An arginine near the N-terminus marks one edge of this binding site, which spreads across helices bearing aromatic, aliphatic and other basic side chains. The target is a tetratricopeptide repeat protein from Streptomyces, possibly just one domain of it, and the binder is an antibody Fv.

Target sequence: MPRALYLLGRFEEADEEIRRVAEAYVRRFGPEYPIVLAARQLSARTRAALGHTDAAVELMTEVVARRERALGPGHPFTVAGRRLLDDLASGNWRPPGA

Starting design: VH: QVQLVQSGAEVKKPGSSVKVSCKASGGTVSNLAISWVRQAPGQGLEWMGWILSKYRMLNYAQKFQGRVIITADESSNTAYMELNSLKSEDTAVYYCAKINYKIDADWGFITNGALDIWGQGTMVTVSS VL: DIVLTQTPLSLPVSLGDQASISCRSSQSLDFLDIDTNLHWYLQKPGQSPKLLIYKVSNRASGVPDRFSGSGSGTDFTLKISRVEAEDLGVYFCSQSLFSFFTTFGAGTKLELK

Backbone model:
Amino acid sequence: MPRALYLLGRFEEADEEIRRVAEAYVRRFGPEYPIVLAARQLSARTRAALGHTDAAVELMTEVVARRERALGPGHPFTVAGRRLLDDLASGNWRPPGA
Amino acid sequence: QVQLVQSGAEVKKPGSSVKVSCKASGGTVSNLAISWVRQAPGQGLEWMGWILSKYRMLNYAQKFQGRVIITADESSNTAYMELNSLKSEDTAVYYCAKINYKIDADWGFITNGALDIWGQGTMVTVSS
Amino acid sequence: DIVLTQTPLSLPVSLGDQASISCRSSQSLDFLDIDTNLHWYLQKPGQSPKLLIYKVSNRASGVPDRFSGSGSGTDFTLKISRVEAEDLGVYFCSQSLFSFFTTFGAGTKLELK
């Protein structure tokens, strides 16, 4: 649901849904589990779409750092996460539908 | 078409180790996601772990962490599962199976799909 | 870890019966709108398991249309509209979320009365 809401441009609803899902997964799996990092990445995209770019950059910085340690810098998740982080930090990122 | 052919049956003593091979054909082992699953006599299926060596992904079920080693050797196009410190409870048929997977790097997850191709199984008997 | 609970564990039938097997997950399998990776396998005596249904409702190649799967969230069902002799065996559900874990249900033995 939260990814579909985000892709449809329903960012406030997506933000509420991803917070709920991510909190449940953090309690179940801990903050460093890969699916939790995927949820945090979606949260970063959603926050950026709502104009909270500094919060999005902070979240993605941690996500990338954890992926680099666990998977290495060349891993597809790490490479894609770094690309998203760089786009967010440089102002080149755009929300879906833009 | 990918096929998986496993090594033959083994009889082992408690405390020893077993290394089961899973030779791939119709695909390169480093590009295949290979899962290892065992089945004790009269029991259900028990997942042990999986490997996708192209992306340096390797995971073990918690129950087997510290006793299982899963590898892939590209030169022989073969995956291996080694189980150490064998006990009688480890008596089982051991299967390798190919995972039908998709990487979604932009969203940060891998879809681990169904086990669509199974090896024939390797019976490992642990007895004194 | 995600636990899958299958019911019933044994399902006696007559040929031609409709059969229904339940798989309940300890957690929702609908994470992040990702495809629901709930699969069904049939293991006949002396054989390796074979894939029947993948991603809840998709029949694998060569699987007859009398097999159907449904469900969402935590509750999933495999149905056989008319049981044939070749359908006898043990049915397993499985889930494979993320890059980490596959788990299996305990199995349901479909057998003649």
């Amino acid at each position: 649901m939260p990814r579909a809401l985000y892709l449809l441009g329903r960012f406030e609803e997506a933000d509420e849904e991803i917070r709920r899902v991510a909190e449940a997964y953090v309690r179940r799996f801990g903050p460093e589990y890969p699916i939790v990092l995927a949820a945090r990445q979606l949260s970063a995209r959603t926050r950026a779409a709502l104009g909270h770019t500094d919060a999005a950059v902070e979240l993605m910085t941690e996500v990338v750092a954890r992926r680099e340690r666990a998977l290495g810098p060349g891993h597809p998740f790490t490479v894609a996460g770094r690309r998203l982080l760089d786009d967010l930090a440089s102002g080149n990122w755009r929300p879906p539908g833009a | 078409q990918v096929q998986l052919v496993q090594s033959g049956a083994e009889v082992k003593k408690p405390g020893s180790s077993v290394k089961v091979s899973c030779k791939a054909s119709g695909g390169t082992v480093s590009n295949l996601a290979i899962s290892w699953v065992r089945q004790a006599p009269g029991q259900g299926l028990e997942w042990m772990g999986w490997i996708l060596s192209k992306y340096r992904m390797l995971n073990y079920a918690q129950k087997f962490q510290g006793r299982v080693i899963i590898t892939a050797d590209e030169s022989s196009n073969t995956a291996y599962m080694e189980l150490n410190s064998l006990k009688s409870e480890d008596t089982a048929v051991y299967y390798c199976a190919k995972i039908n997977y998709k990487i979604d790097a932009d969203w940060g997850f891998i879809t681990n799909g169904a086990l669509d191709i199974w090896g024939q199984g390797t019976m490992v008997t642990v007895s004194s | 870890d995600i636990v899958l609970t299958q019911t019933p564990l044994s399902l006696p039938v007559s040929l031609g019966d409709q059969a229904s097997i339940s798989c309940r997950s300890s957690q929702s399998l609908d994470f992040l709108d990702i495809d629901t990776n709930l699969h069904w396998y049939l293991q006949k005596p002396g054989q390796s398991p074979k894939l029947l249904i993948y991603k809840v409702s998709n029949r694998a190649s060569g699987v007859p249309d009398r097999f159907s799967g449904s469900g969402s969230g935590t509750d999933f069902t495999l149905k056989i509209s008319r049981v044939e002799a070749e359908d006898l065996g043990v049915y397993f559900c499985s889930q494979s979320l993320f890059s980490f874990f596959t788990t299996f249900g305990a199995g349901t033995k479909l057998e003649l009365k």

Every structure and every verdict on binding here comes from computation, not from experiment. Binder residues carry H: or L: for the heavy or light chain and are numbered sequentially along each chain; unprefixed residues belong to the target.

That arginine, Arg3, begins in a salt bridge with H:Asp104, while H:Trp107 lies against Arg3, Tyr6, Leu7 and Arg45. Light-chain phenylalanines cover the stretch from Val21 to Ile35. Each variant is compared with the reference, the best design so far, which at first is the starting design.

## Variant 1

What happens when H:A105S, H:G108E and L:F101K are combined?

Prediction: affinity falls sharply. In the reference, H:Ala105 rests on Pro76, L:Phe101 rests on Tyr33, and H:Gly108 grazes Pro34, Ala38, Gln41, Arg67 and Phe77. The variant has no reliable pose, so its contacts cannot be read. Crowding at the glycine or the loss of nonpolar contacts could be responsible.

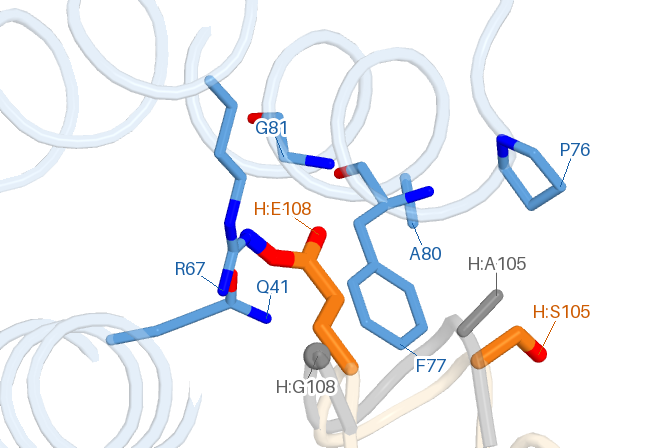
H:G108E and H:A105S near Gln41, Arg67, Pro76 and Phe77, with old side chains in gray, new ones in orange and target residues in blue. Each close-up shows one of several predicted models, with close polar atoms joined by dashes; only those that persist from model to model count as bonds in the text.

## Variant 2

How does the design respond to H:G108P with L:I34F?

Prediction: the pair weakens binding. H:Pro108 presses against Arg67 and Phe77, which glycine only brushed, and L:Phe34 makes fuller contact with Arg3 than isoleucine did. Other contacts appear too, but H:Ala105 leaves Pro76, H:Asp106 loses its backbone hydrogen bond to Gln41, and L:Phe31 leaves Val21. Proline may reshape CDR-H3 at its neighbours' expense, though its effect is not isolated.

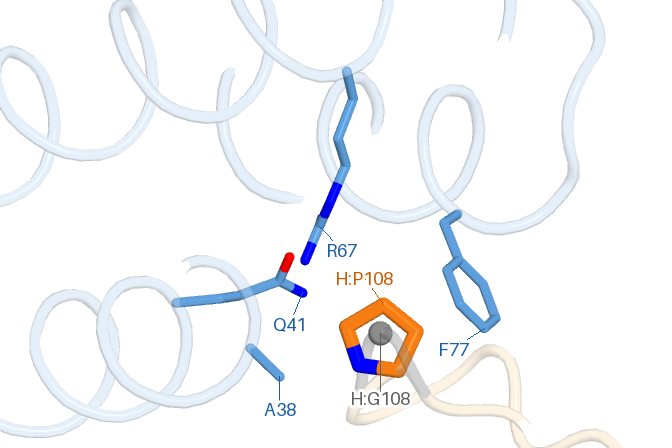
H:G108P beside Ala38, Gln41, Arg67 and Phe77.

## Variant 3

What do L:I34E and L:F98Y do together?

Prediction: affinity rises. L:Phe98 sat on Ile35, whereas L:Tyr98 also reaches Tyr25, Arg28 and Phe29, a patch well suited to an aromatic ring. L:Glu34 makes no lasting contact where isoleucine skimmed Arg3. Elsewhere, H:Asn59 gains a hydrogen bond to Tyr33, H:Phe109 meets Ala38, and L:Phe101 meets Phe29. The gain may reflect a broader resettling of the interface, and both mutations enter the reference.

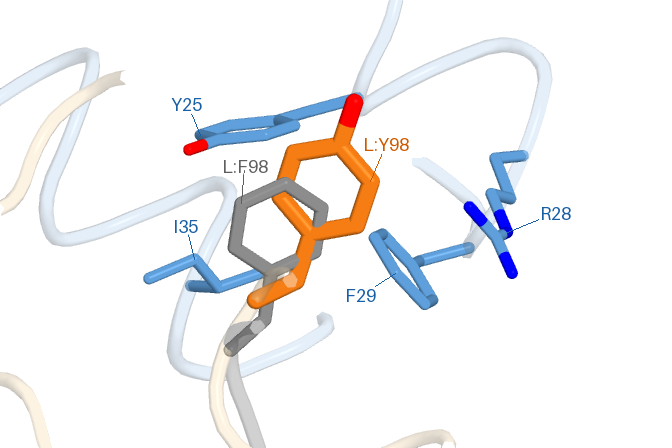
L:F98Y among Tyr25, Arg28, Phe29 and Ile35, with the old binder overlaid on the new pose.

## Variant 4

Where does pairing H:G108Q with L:F31M lead?

Prediction: the variant ranks far worse. No dependable pose emerges. Glutamine adds bulk where H:Gly108 passes close to the target, and methionine removes the CDR-L1 ring that lay on Val21 and Tyr25. Either change could account for the drop.

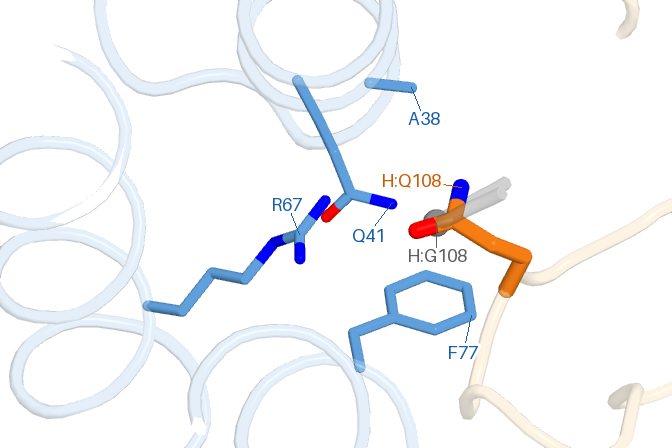
H:G108Q near Ala38, Gln41, Arg67 and Phe77, with the variant overlaid on the earlier design's pose.

## Variant 5

What is the effect of L:F100I and L:F101Y in CDR-L3?

Prediction: affinity is essentially unchanged. L:Ile100 touches Phe29 and Ile35 in place of the phenylalanine's contact with Tyr33, and L:Tyr101 stays on Phe29. Meanwhile, L:Tyr98 lets go of Tyr25 and Phe29. This patch seems to accept several arrangements of hydrophobic side chains, and the reference stands.

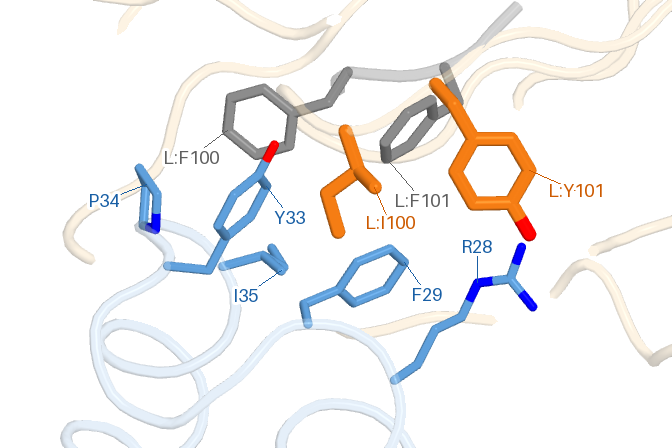
L:F100I and L:F101Y beside Arg28, Phe29, Tyr33, Pro34 and Ile35.

## Variant 6

How do two arginines, H:N59R and H:I103R, affect the complex?

Prediction: they severely impair binding. H:Asn59 had both touched and hydrogen-bonded to Tyr33, and H:Ile103 had rested on Phe77; the variant cannot be placed with confidence. Long, charged side chains may fit these spots poorly, particularly on a surface that already carries several arginines.

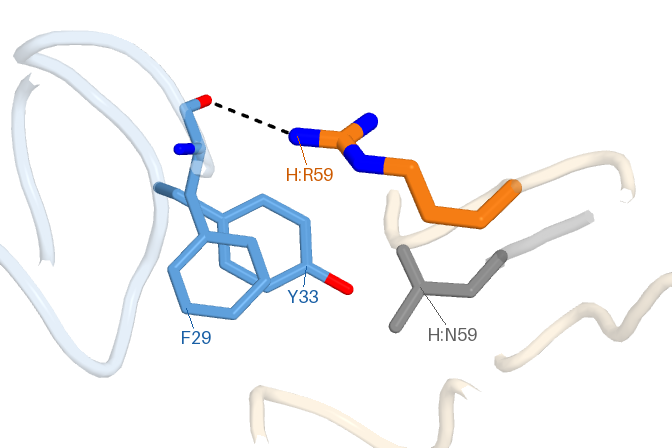
H:N59R next to Phe29 and Tyr33.

## Variant 7

What follows from H:I110S, L:T36N and L:F101R?

Prediction: affinity drops steeply. L:Arg101 gives up the phenylalanine's contact with Phe29 and finds no stable replacement. H:Ser110 grazes Phe77 just as isoleucine did, and L:Asn36, like threonine, holds no steady contact. CDR-H2 also loses its hydrogen bonds to His75, Leu71 and Tyr33. Both variants with a positive charge at L:101 fare badly, making that charge a suspect, although each includes other mutations.

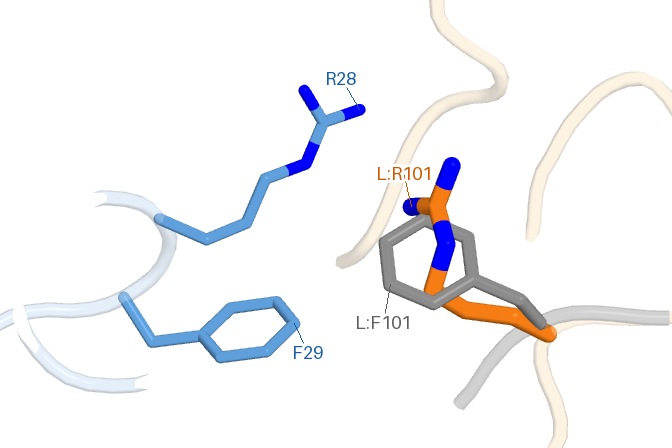
L:F101R near Arg28 and Phe29, with the old binder overlaid on the new pose.

## Variant 8

What comes of H:A105P together with the reversal L:Y98F?

Prediction: the variant ranks level with the reference. H:Pro105 keeps alanine's contact with Pro76. L:Phe98 holds Tyr25 and Ile35 but no longer reaches Arg28 or Phe29. Unless the proline offsets a loss, the tyrosine's hydroxyl matters little, which cautions against crediting it alone for variant 3. Neither mutation is kept.

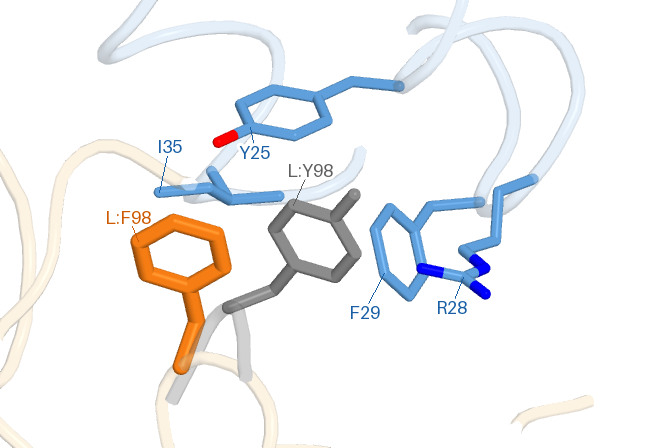
L:Y98F among Tyr25, Arg28, Phe29 and Ile35.

## Variant 9

How does the set H:F109L, L:D30K and L:D33T fare?

Prediction: binding weakens greatly. In the reference, H:Phe109 leans on Ala38, both aspartates brush Met1, and L:Asp33 also brushes Arg3. The variant yields no trustworthy pose. Making CDR-L1 more positive beside Arg3 is plausibly unfavorable, but so is removing the ring at H:109.

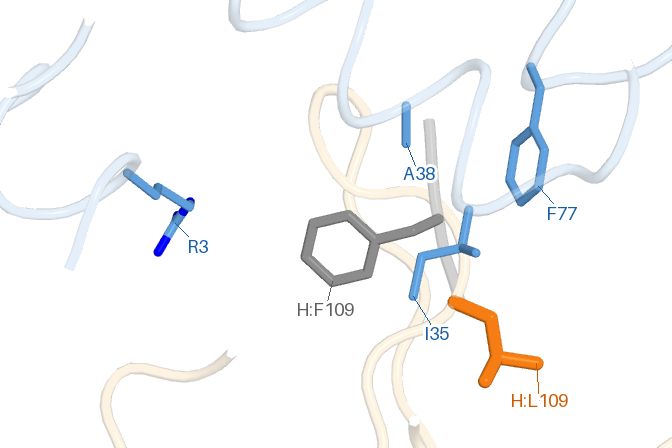
H:F109L near Arg3, Ile35, Ala38 and Phe77.

## Variant 10

What changes with H:R56A and H:W107R?

Prediction: the variant ranks worse. H:Trp107 spanned Arg3, Tyr6, Leu7, Leu42 and Arg45, but H:Arg107 retains only Arg3, setting like charges close together. H:Ala56 scarcely reaches Leu71, whose backbone the arginine had hydrogen-bonded. The H:Asp104 salt bridge to Arg3, the H:Asp106 hydrogen bond to Arg45 and the L:Tyr98 contact with Tyr25 also go. Losing the broad indole is the likelier cause, since it can cover both hydrophobic side chains and arginine stems without repulsion.

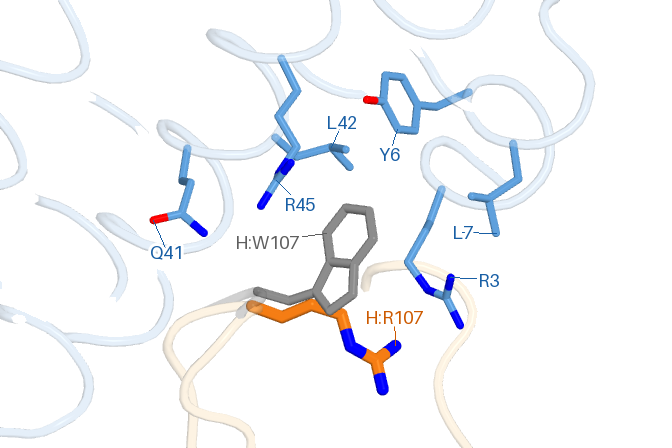
H:W107R among Arg3, Tyr6, Leu7, Gln41, Leu42 and Arg45.

## Variant 11

What do H:N100K and H:I103L bring to CDR-H3?

Prediction: they improve binding. H:Leu103 keeps isoleucine's contact with Phe77 and adds Pro76, while H:100 has no persistent target contact as either asparagine or lysine. H:Arg56 loses its hydrogen bond to Leu71. Leucine's different branching may suit this nonpolar ledge, but an indirect effect of the lysine is equally possible. Both mutations are carried forward.

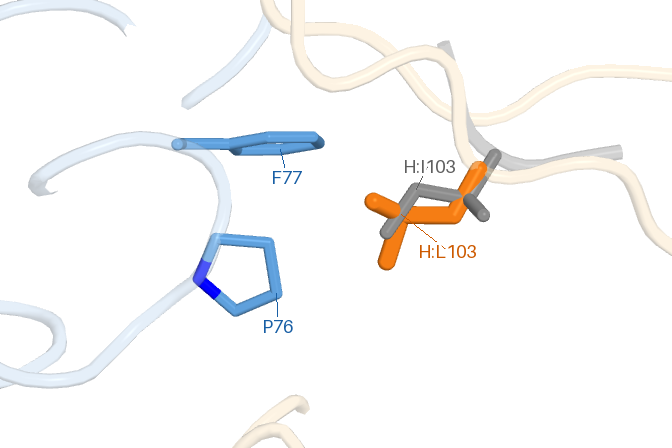
H:I103L against Pro76 and Phe77.

## Variant 12

What results from H:D104L, H:N112D and L:F101L?

Prediction: affinity rises. H:Leu104 surrenders the aspartate's salt bridge to Arg3 and only skims Phe77. L:Leu101 keeps the contact that phenylalanine makes with Tyr33 in the reference, and H:112 has no steady contact before or after.

Elsewhere, L:Leu32 gains a backbone-to-backbone hydrogen bond with Arg3 and H:Trp107 picks up Leu42 again, while L:Asp1 loses a salt bridge to Arg28 and L:Ser99 leaves Tyr33. The mutated residues' own contacts do not explain the gain; a subtle shift in fit might. All three join the reference.

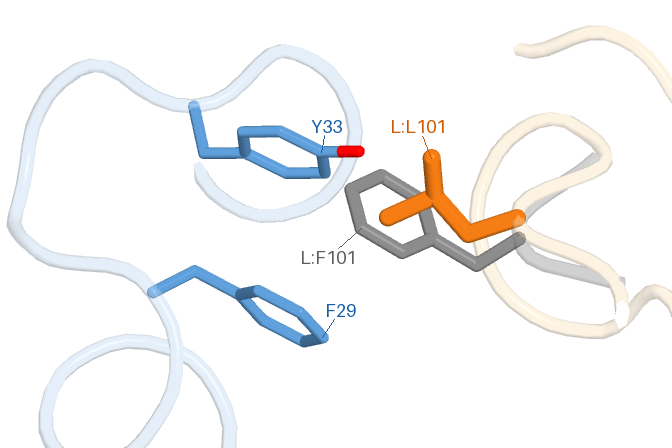
L:F101L beside Phe29 and Tyr33.

## Variant 13

How do the neighbouring mutations H:W107I and H:G108I turn out?

Prediction: the design ranks much worse. It has no convincing pose. Isoleucine is hydrophobic, but probably too small to span Arg3, Tyr6, Leu7, Leu42 and Arg45 as tryptophan does. At H:108 it adds a branched side chain where glycine already brushes the target.

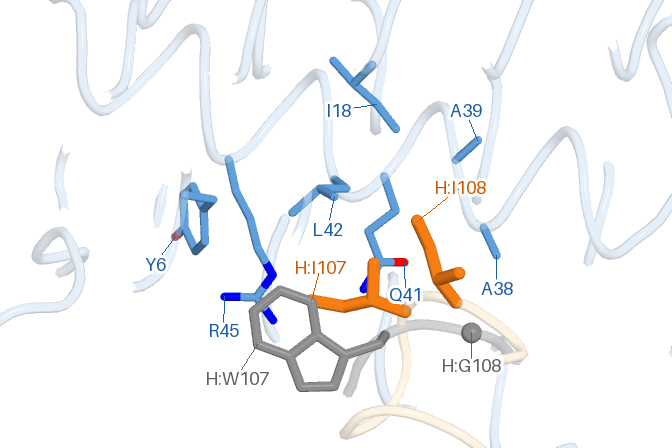
H:W107I and H:G108I near Tyr6, Ala38, Gln41, Leu42 and Arg45.

## Variant 14

What is the outcome of H:R56P with L:D30E?

Prediction: affinity holds about steady. L:Glu30 forms a salt bridge with Arg20, where the shorter aspartate had no lasting contact. H:Pro56 lacks the hydrogen bond to Leu71 that arginine has regained in the reference, and merely brushes His75. H:Tyr55 also loses its backbone hydrogen bond to His75. These changes may cancel or may each be minor, and the reference is retained.

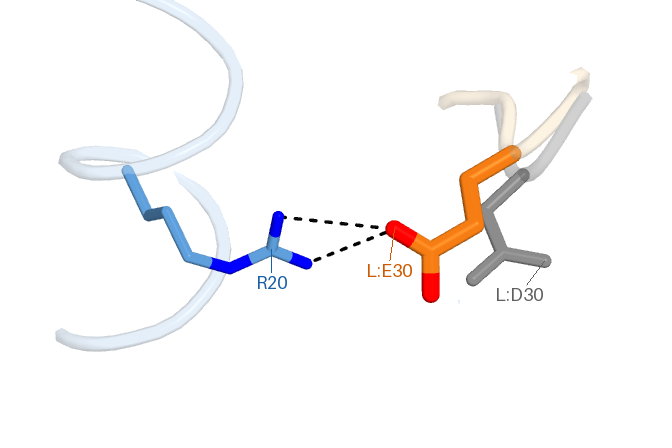
L:D30E alongside Arg20.

## Variant 15

How does H:Y55L combine with H:L103V?

Prediction: the ranking hardly moves. H:Leu55 preserves both the backbone hydrogen bond to His75 and the contact with Pro76, so a ring appears unnecessary there. H:Val103 keeps Phe77 but loses Pro76, suggesting that Phe77 is this position's more important partner. Neither mutation is adopted.

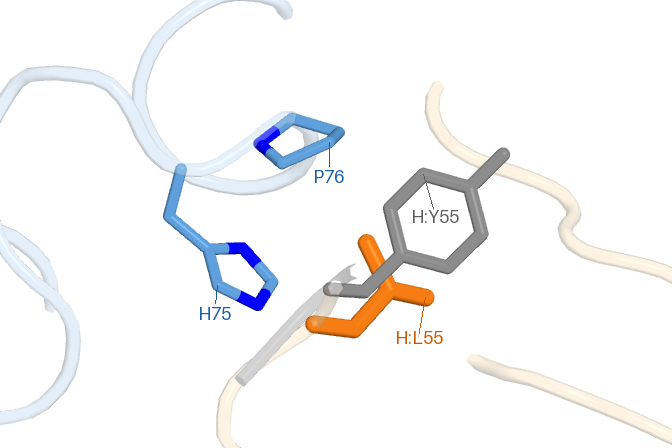
H:Y55L beside His75 and Pro76.

## The resulting design

The overall best is variant 12, which carries H:N100K, H:I103L, H:D104L, H:N112D, L:I34E, L:F98Y and L:F101L. It is predicted to bind far more strongly than the starting design, and its interface is modelled with confidence.

Final design: VH: QVQLVQSGAEVKKPGSSVKVSCKASGGTVSNLAISWVRQAPGQGLEWMGWILSKYRMLNYAQKFQGRVIITADESSNTAYMELNSLKSEDTAVYYCAKIKYKLLADWGFITDGALDIWGQGTMVTVSS VL: DIVLTQTPLSLPVSLGDQASISCRSSQSLDFLDEDTNLHWYLQKPGQSPKLLIYKVSNRASGVPDRFSGSGSGTDFTLKISRVEAEDLGVYFCSQSLYSFLTTFGAGTKLELK

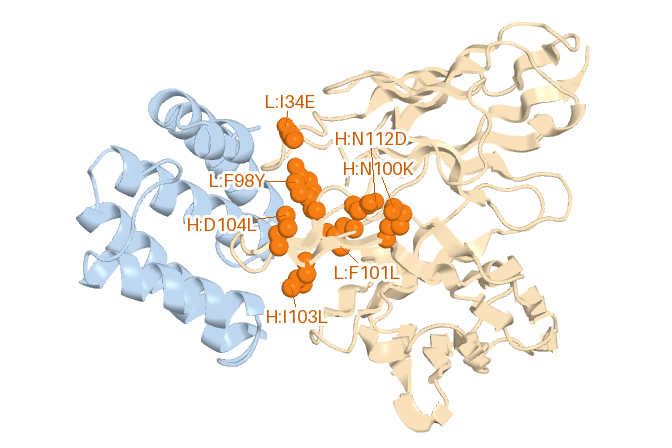
The whole final complex, with the target in pale blue, the binder in pale orange and side chains that differ from the start as orange spheres.

## What this target wants

The predictions favor a CDR-H3 with tryptophan at H:107, covering Arg3, Tyr6, Leu7, Leu42 and Arg45, followed by glycine at H:108. Alongside, H:Asp106 makes backbone hydrogen bonds to Gln41 and Arg45, and H:Phe109 rests on Arg3 and Ala38. The Pro76 and Phe77 ledge suits nonpolar side chains: aliphatic at H:103, alanine or proline at H:105, and tyrosine or leucine at H:55.

On the light chain, they favor an aromatic ring at L:98 against Tyr25 and Ile35, and leucine or an aromatic at L:101 near Phe29 and Tyr33. L:Phe31 and L:Leu32 add hydrophobic cover around Ile35. In the final model, Arg3 pairs with L:Asp33 and the backbone of L:Leu32, so its original salt bridge to H:Asp104 appears dispensable.

The predictions disfavor replacing H:Trp107 or H:Gly108, putting positive charge at H:59, H:103 or L:101, and stripping the acids from CDR-L1. Because every variant combines mutations, these are patterns across designs rather than isolated effects of single residues.